Fitting a minibinder to a coral fibroblast growth factor

The surface this binder covers is a patch of strands and loops on a fibroblast growth factor from Acroporidae, including a stretch near the start of the target's chain.

The target sequence is: MGDELGIINNFPRLIRLSSKHGYFLRITEDRVEGIADENDKYVSVEMTSVGAGEVTLRGKNSKRFIAMSSTGSLYTTDEKSDECVFKEIYEAAFNSYRSKKYPDWYLAISKSGQAKYGPKTAPGQRAVKFLTNTI

The starting minibinder, 94 residues long, is: MTALEKVRAKVERYAREFIGSPVEMQSKIERIGGEEYLVASIRFPHGERELERVYFYDLNENYAGALQITTTREGIRIDFYDAETGEAFTLEIQ

Modelled complex:
């Protein structure tokens, strides 16, 4: 326990991101994907603030950052770079995550549970909409 | 433009472009622990929550960290991020 106000821990914001298709965002050593099992060990995400509305998303267990490549592929990497930065968008009760470096493209999980190719993403799609659940 | 005005403008632009609800905003120079910071904050509703994001920049306009206050009917959660040290902490008040 911290001081009188009960300050407890020194950690990034830990969340689960659930998609409107019913998947939890899963970040493994190899890939980004969706999974229906909320208890999967790869669905815990460390969200860190790196600027005004700018965040990185790192798998707690995999230790990998989500990144958007110049070709529009979502990938995971242990090396923090400008491809790892997303703008956090707030709309109604959900969030979307737009690549900062490639601002036409969004973090997205398709209806099948696969990471969606960035050039196929657009605002308003169910695939780009997430609910954040703090852990 | 002053450094504070530049930081305020940056946060204001973020809120205008990326937050789909009305946003209250403040900015000021704040002395914290003997250091001065350019501080810009936004407050807005999101779902069943009230969110406040406080962004800290040093006097050279470098990002220094953030505080997020989340208020729900169950309580208040405060998350703090120090960009220089990488330290963070969370406080929950019921």
């Amino acid at each position: 326990m911290g001081d009188e106000l009960g300050i407890i821990n020194n950690f990034p914001r830990l969340i689960r991101l659930s998609s409107k298709h019913g998947y939890f965002l899963r970040i493994t050593e190899d890939r980004v994907e969706g999974i229906a099992d909320e208890n999967d060990k790869y669905v815990s995400v460390e969200m860190t603030s790196v600027g005004a509305g700018e965040v990185t998303l790192r798998g707690k267990n995999s230790k990998r950052f989500i990144a958007m490549s110049s070709t529009g592929s979502l990938y995971t990497t242990d090396e923090k770079s400008d491809e790892c930065v997303f703008k956090e968008i707030y709309e109604a009760a959900f969030n979307s995550y737009r690549s900062k470096k490639y601002p036409d493209w969004y973090l997205a999980i398709s209806k099948s549970g696969q990471a969606k190719y960035g050039p196929k993403t657009a605002p308003g799609q169910r695939a780009v909409k997430f609910l954040t659940n703090t852990i | 433009m002053t450094a504070l005005e530049k930081v305020r403008a940056k946060v204001e632009r973020y809120a205008r472009e990326f937050i789909g609800s009305p946003v209250e905003m403040q900015s000021k120079i704040e002395r914290i622990g003997g250091e001065e910071y350019l501080v810009a904050s936004i407050r807005f509703p999101h779902g069943e929550r009230e969110l406040e994001r406080v962004y800290f920049y040093d006097l050279n306009e470098n990002y220094a960290g953030a505080l997020q206050i989340t208020t729900t009917r169950e309580g208040i959660r405060i998350d703090f991020y120090d960009a220089e040290t990488g330290e963070a902490f969370t406080l929950e008040i019921q």

Every structure and outcome here is computed, not measured. Each round swaps one or two binder residues in the template, the best design so far, and is judged against it.

What does swapping glutamate 87 to tyrosine do to predicted affinity?

Result: Nothing meaningful. On binder strand 6, Glu87 rests against target Asn10. Tyrosine also reaches target Ile8, but the template stays unchanged.

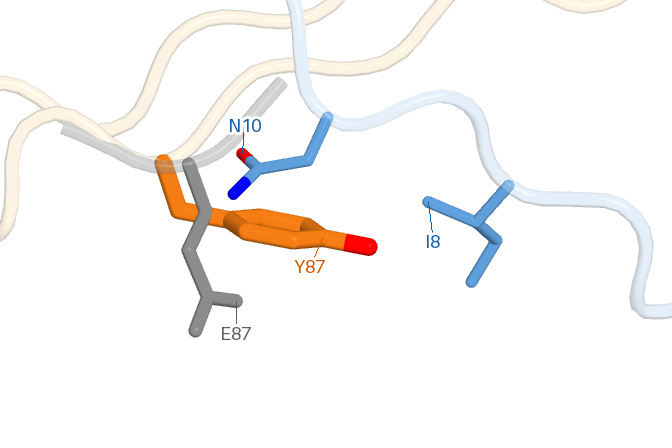
Glutamate 87 to tyrosine, with the old side chain gray, the new one orange, and target Ile8 and Asn10 blue. Here and below, any dashes link polar atoms that lie close in one sampled model; the text counts only contacts that most of the models share.

Is predicted binding preserved, improved or reduced after swapping phenylalanine 44 to tyrosine and alanine 66 to serine?

Result: Greatly reduced. Phe44, on binder strand 2, lies against target Tyr90, while Ala66, on binder strand 4, only grazes target Ser49. The variant cannot be placed reliably, and neither swap can be blamed alone.

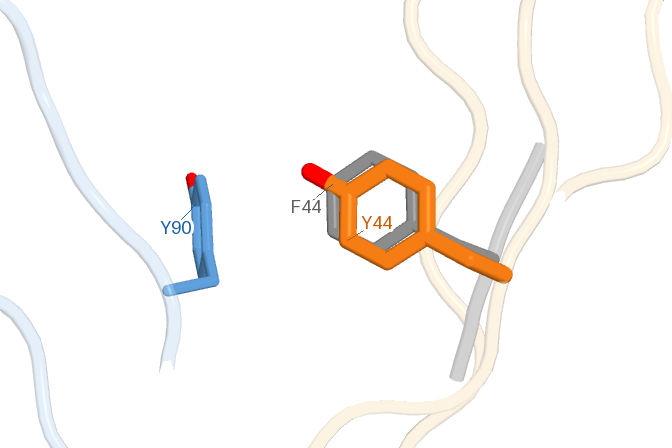
Phenylalanine 44 to tyrosine, beside target Tyr90.

Is glycine 20 to serine favourable or unfavourable for modelled binding?

Result: Favourable. This loop residue keeps its backbone pairing with target Tyr90. Serine adds a hydrogen bond to that backbone and touches target Glu91, which may steady the loop. Binder Gly47 also gains a backbone bond with target Ala92. Ser20 enters the template.

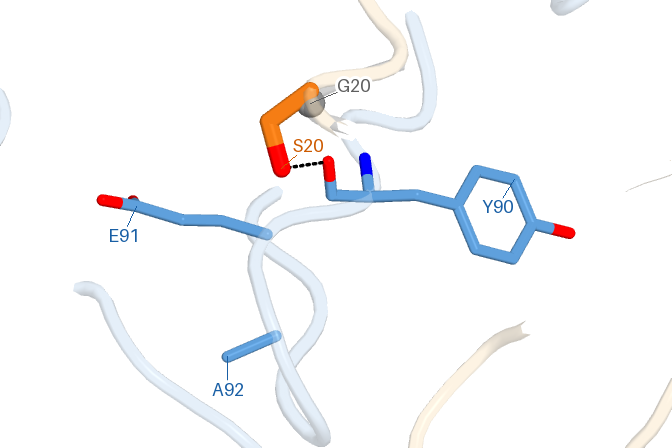
Glycine 20 to serine, with target Tyr90, Glu91 and Ala92.

What does phenylalanine 44 to arginine do to expected affinity?

Result: Lowers it sharply. Arginine still meets target Tyr90 and even hydrogen-bonds to it, but binder Gly47, Arg49 and Leu51 lose their respective contacts with target Ala92, Thr132 and Tyr90. A flexible, charged chain seems a poor substitute for a nonpolar ring here.

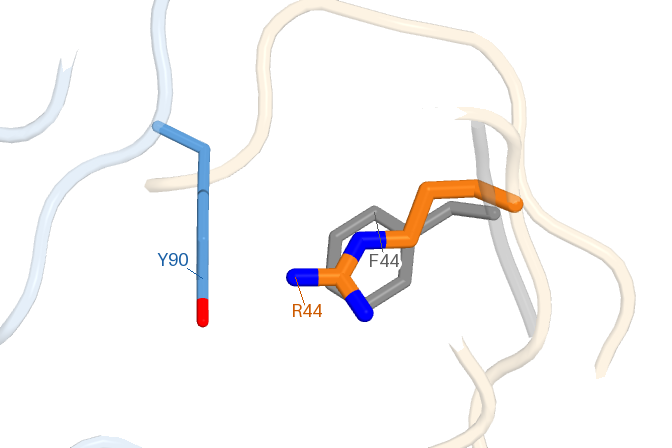
Phenylalanine 44 to arginine, beside target Tyr90.

Is computed binding preserved, improved or reduced following tyrosine 14 to histidine?

Result: Much reduced. From binder helix 1, Tyr14 covers target Ala52 and Gly53 and hydrogen-bonds to the backbone of target Glu88. Histidine keeps the packing but loses the bond, probably because it is too short.

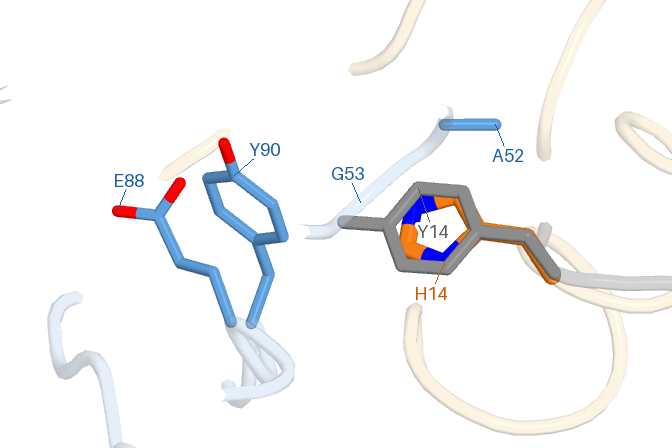
Tyrosine 14 to histidine, with target Ala52, Gly53, Glu88 and Tyr90.

Is phenylalanine 44 to lysine predicted to help or hinder binding?

Result: Hinder it, severely. No dependable bound arrangement emerges to compare with the ring's contact on target Tyr90. As with arginine, charge appears unwelcome at this position.

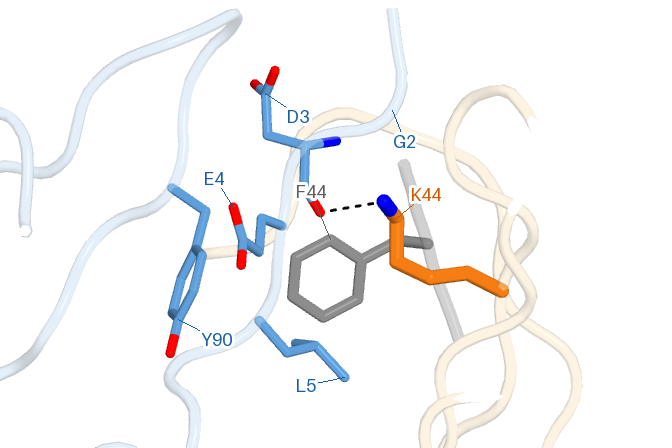
Phenylalanine 44 to lysine, with target Gly2 through Leu5 and Tyr90.

What does leucine 91 to phenylalanine do to modelled affinity?

Result: It holds steady. On binder strand 6, the contact moves from target Ile8 to Ile7 and Asn9, suggesting room for different nonpolar shapes. The template keeps leucine.

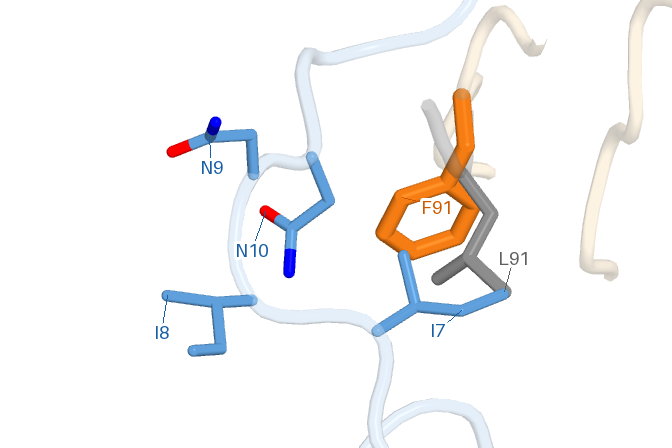
Leucine 91 to phenylalanine, along target Ile7 through Asn10.

Is predicted binding preserved, improved or reduced by tyrosine 14 to threonine?

Result: Greatly reduced. Threonine still touches target Ala52 but loses target Gly53 and the bond to the Glu88 backbone. Both shorter replacements forfeit that bond, so tyrosine's reach probably matters.

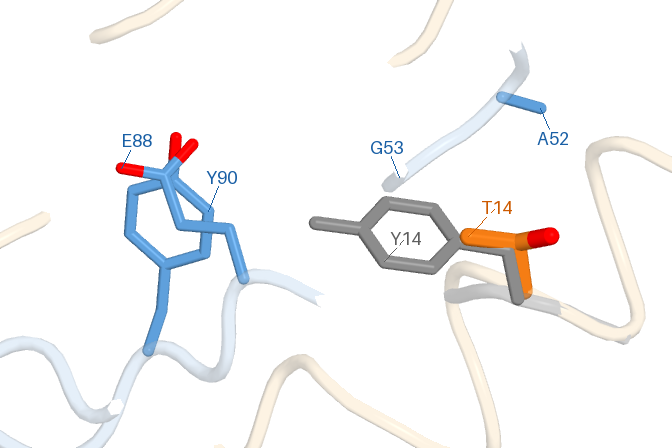
Tyrosine 14 to threonine, with target Ala52, Gly53, Glu88 and Tyr90.

Are tyrosine 57 to glutamate and phenylalanine 89 to isoleucine, together, favourable or unfavourable for computed binding?

Result: Strongly unfavourable. Binder Tyr57, on strand 3, only brushes target Gly51 and Ala52, and binder Phe89, on strand 6, skims target Asn10, Phe11 and Arg13. These light contacts do not explain the drop, and the variant has no trustworthy modelled complex.

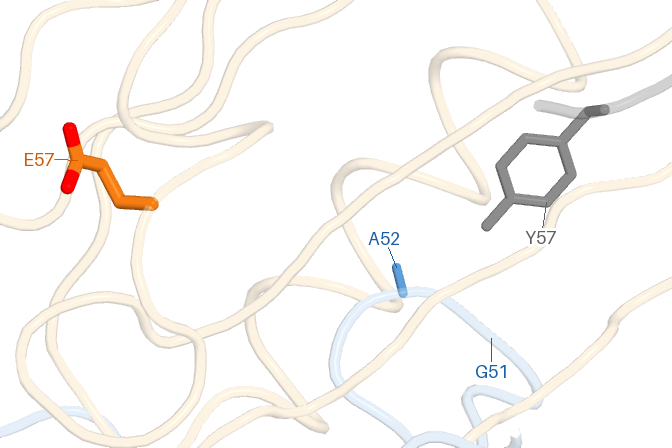
Tyrosine 57 to glutamate, overlaid on the template's pose near target Gly51 and Ala52.

What does glutamine 68 to arginine do to predicted affinity?

Result: Raises it. From binder strand 4, glutamine hardly reaches target Arg13 and Tyr90. Arginine forms a salt bridge with target Glu88, while binder Arg53 loses its own. The new pairing may be better placed, despite the like charge of target Arg13 nearby. Arg68 joins the template.

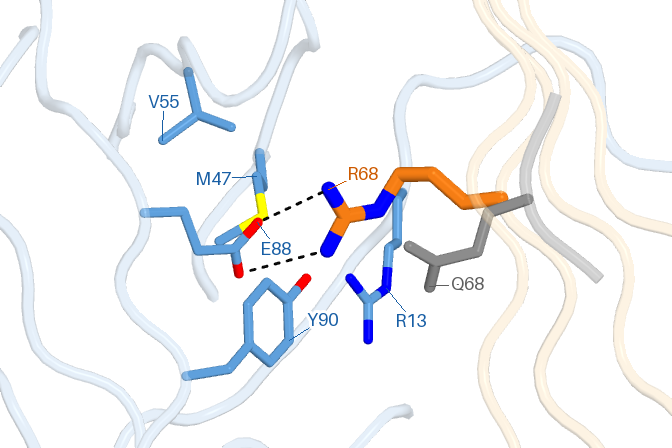
Glutamine 68 to arginine, with target Arg13, Glu88 and Tyr90.

Is modelled binding preserved, improved or reduced following histidine 46 to arginine?

Result: Preserved. On binder strand 2, either residue contacts target Tyr90 and Ala93 and hydrogen-bonds to target Asn95 and the Ala92 backbone. Losing target Phe94 seems to cost little. The template retains histidine.

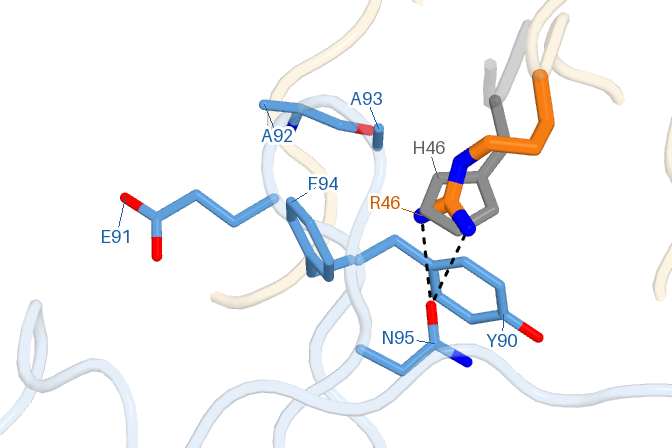
Histidine 46 to arginine, beside target Tyr90 through Asn95.

Is combining arginine 53 to glutamate with tyrosine 63 to phenylalanine favourable or unfavourable for predicted binding?

Result: Favourable. On binder strand 3, Glu53 keeps the hydrogen bond to target Tyr90 and now leans against it too. The repulsion from target Arg13 goes, although target Glu88 becomes a like-charged neighbour. In a binder loop, Phe63 gives up hydrogen bonding to target Ser49 but still covers Ser49, Val50 and Gly51. Binder Tyr57 gains a bond to the target's Ala52 backbone, and binder Arg68 to target Tyr90. Neither swap can claim the credit alone, and both enter the template.

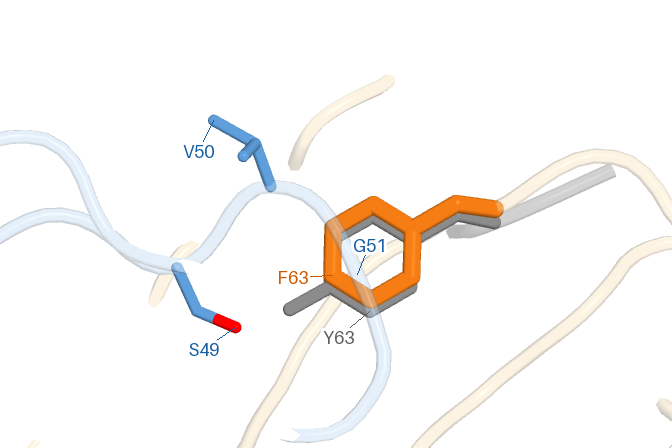
Tyrosine 63 to phenylalanine, with target Ser49, Val50 and Gly51.

What does phenylalanine 63 to leucine do to expected affinity?

Result: Lowers it steeply. Where the ring spans target Ser49 through Gly51, leucine touches only Val50, and binder Tyr57 loses its bond to target Ala52. This stretch appears to need a broad, flat partner.

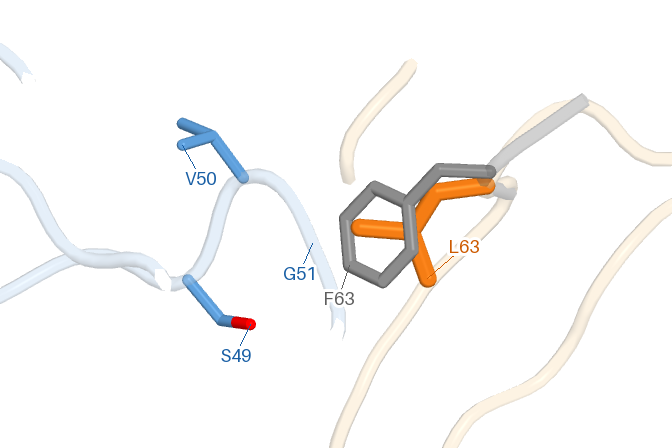
Phenylalanine 63 to leucine, with target Ser49, Val50 and Gly51.

Is computed binding preserved, improved or reduced after tyrosine 55 to arginine and aspartate 79 to methionine?

Result: Much reduced. Binder Tyr55, on strand 3, lies over target Gly51 and Ala52 and bonds to the Gly53 backbone. Binder Asp79, on strand 5, forms a salt bridge with target Arg13. Losing either could hurt, but the variant's placement is too uncertain to interpret.

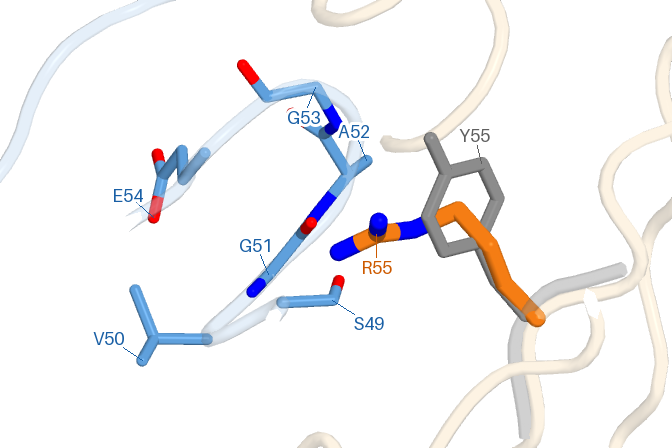
Tyrosine 55 to arginine, overlaid on the template's pose near target Ser49 through Glu54.

Is leucine 91 to methionine favourable or unfavourable for modelled binding?

Result: Neither; it looks neutral. Leucine touches target Gly6 and Ile8, and methionine keeps only Ile8. The position again seems tolerant of nonpolar substitutes, and the template is unchanged.

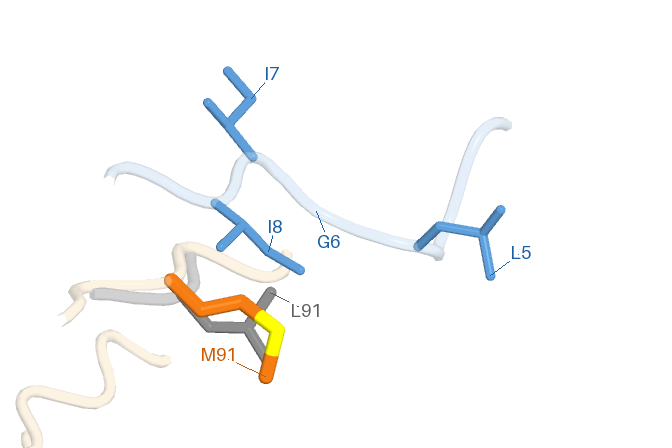
Leucine 91 to methionine, along target Leu5 through Ile8.

What does phenylalanine 89 to serine do to predicted affinity?

Result: Lowers it. The ring has only glancing contact with target Asn9, Asn10 and Phe11, and serine gains a hydrogen bond to Asn10. However, binder Tyr57 loses its bond to target Ala52, and binder Leu91 leaves target Gly6. The ring may support the binder's own shape.

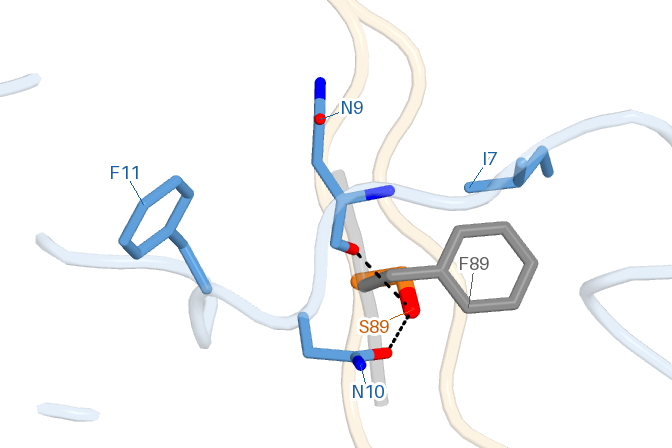
Phenylalanine 89 to serine, with target Ile7, Asn9, Asn10 and Phe11.

The best design overall carries Ser20, Glu53, Phe63 and Arg68. It is predicted to bind far better than the start, and its interface is modelled with confidence.

Its sequence is: MTALEKVRAKVERYAREFISSPVEMQSKIERIGGEEYLVASIRFPHGERELEEVYFYDLNENFAGALRITTTREGIRIDFYDAETGEAFTLEIQ

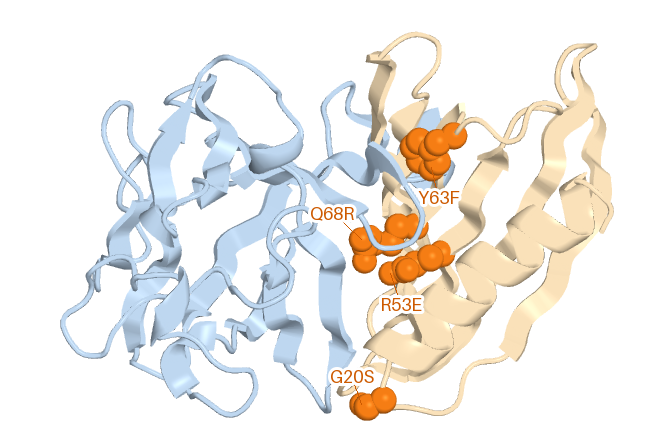
The final complex, with the target pale blue, the binder pale orange, and side chains that differ from the start as orange spheres.

What, then, does this target want? Around target Tyr90, the predictions favour a nonpolar ring at binder position 44 and a serine at 20 that can bond to the target's backbone. Histidine or arginine serves at binder position 46. Across target Ser49 through Gly53, they favour aromatic binder residues: Phe63 for its flat face, and Tyr14, which also reaches the backbone of target Glu88. Binder Tyr55 and Tyr57 look worth keeping, though each is changed only in a pair.

Near target Arg13 and Glu88, the predictions favour mixed charges on the binder: Arg68 and, on evidence from paired swaps only, Glu53 and Asp79. Binder strand 6 pairs with the target's early residues through its backbone and tolerates tyrosine at 87 and other large nonpolar residues at 91. The changes to avoid in the binder, by these predictions, are positive charge at 44, shorter side chains at 14, leucine at 63 and serine at 89.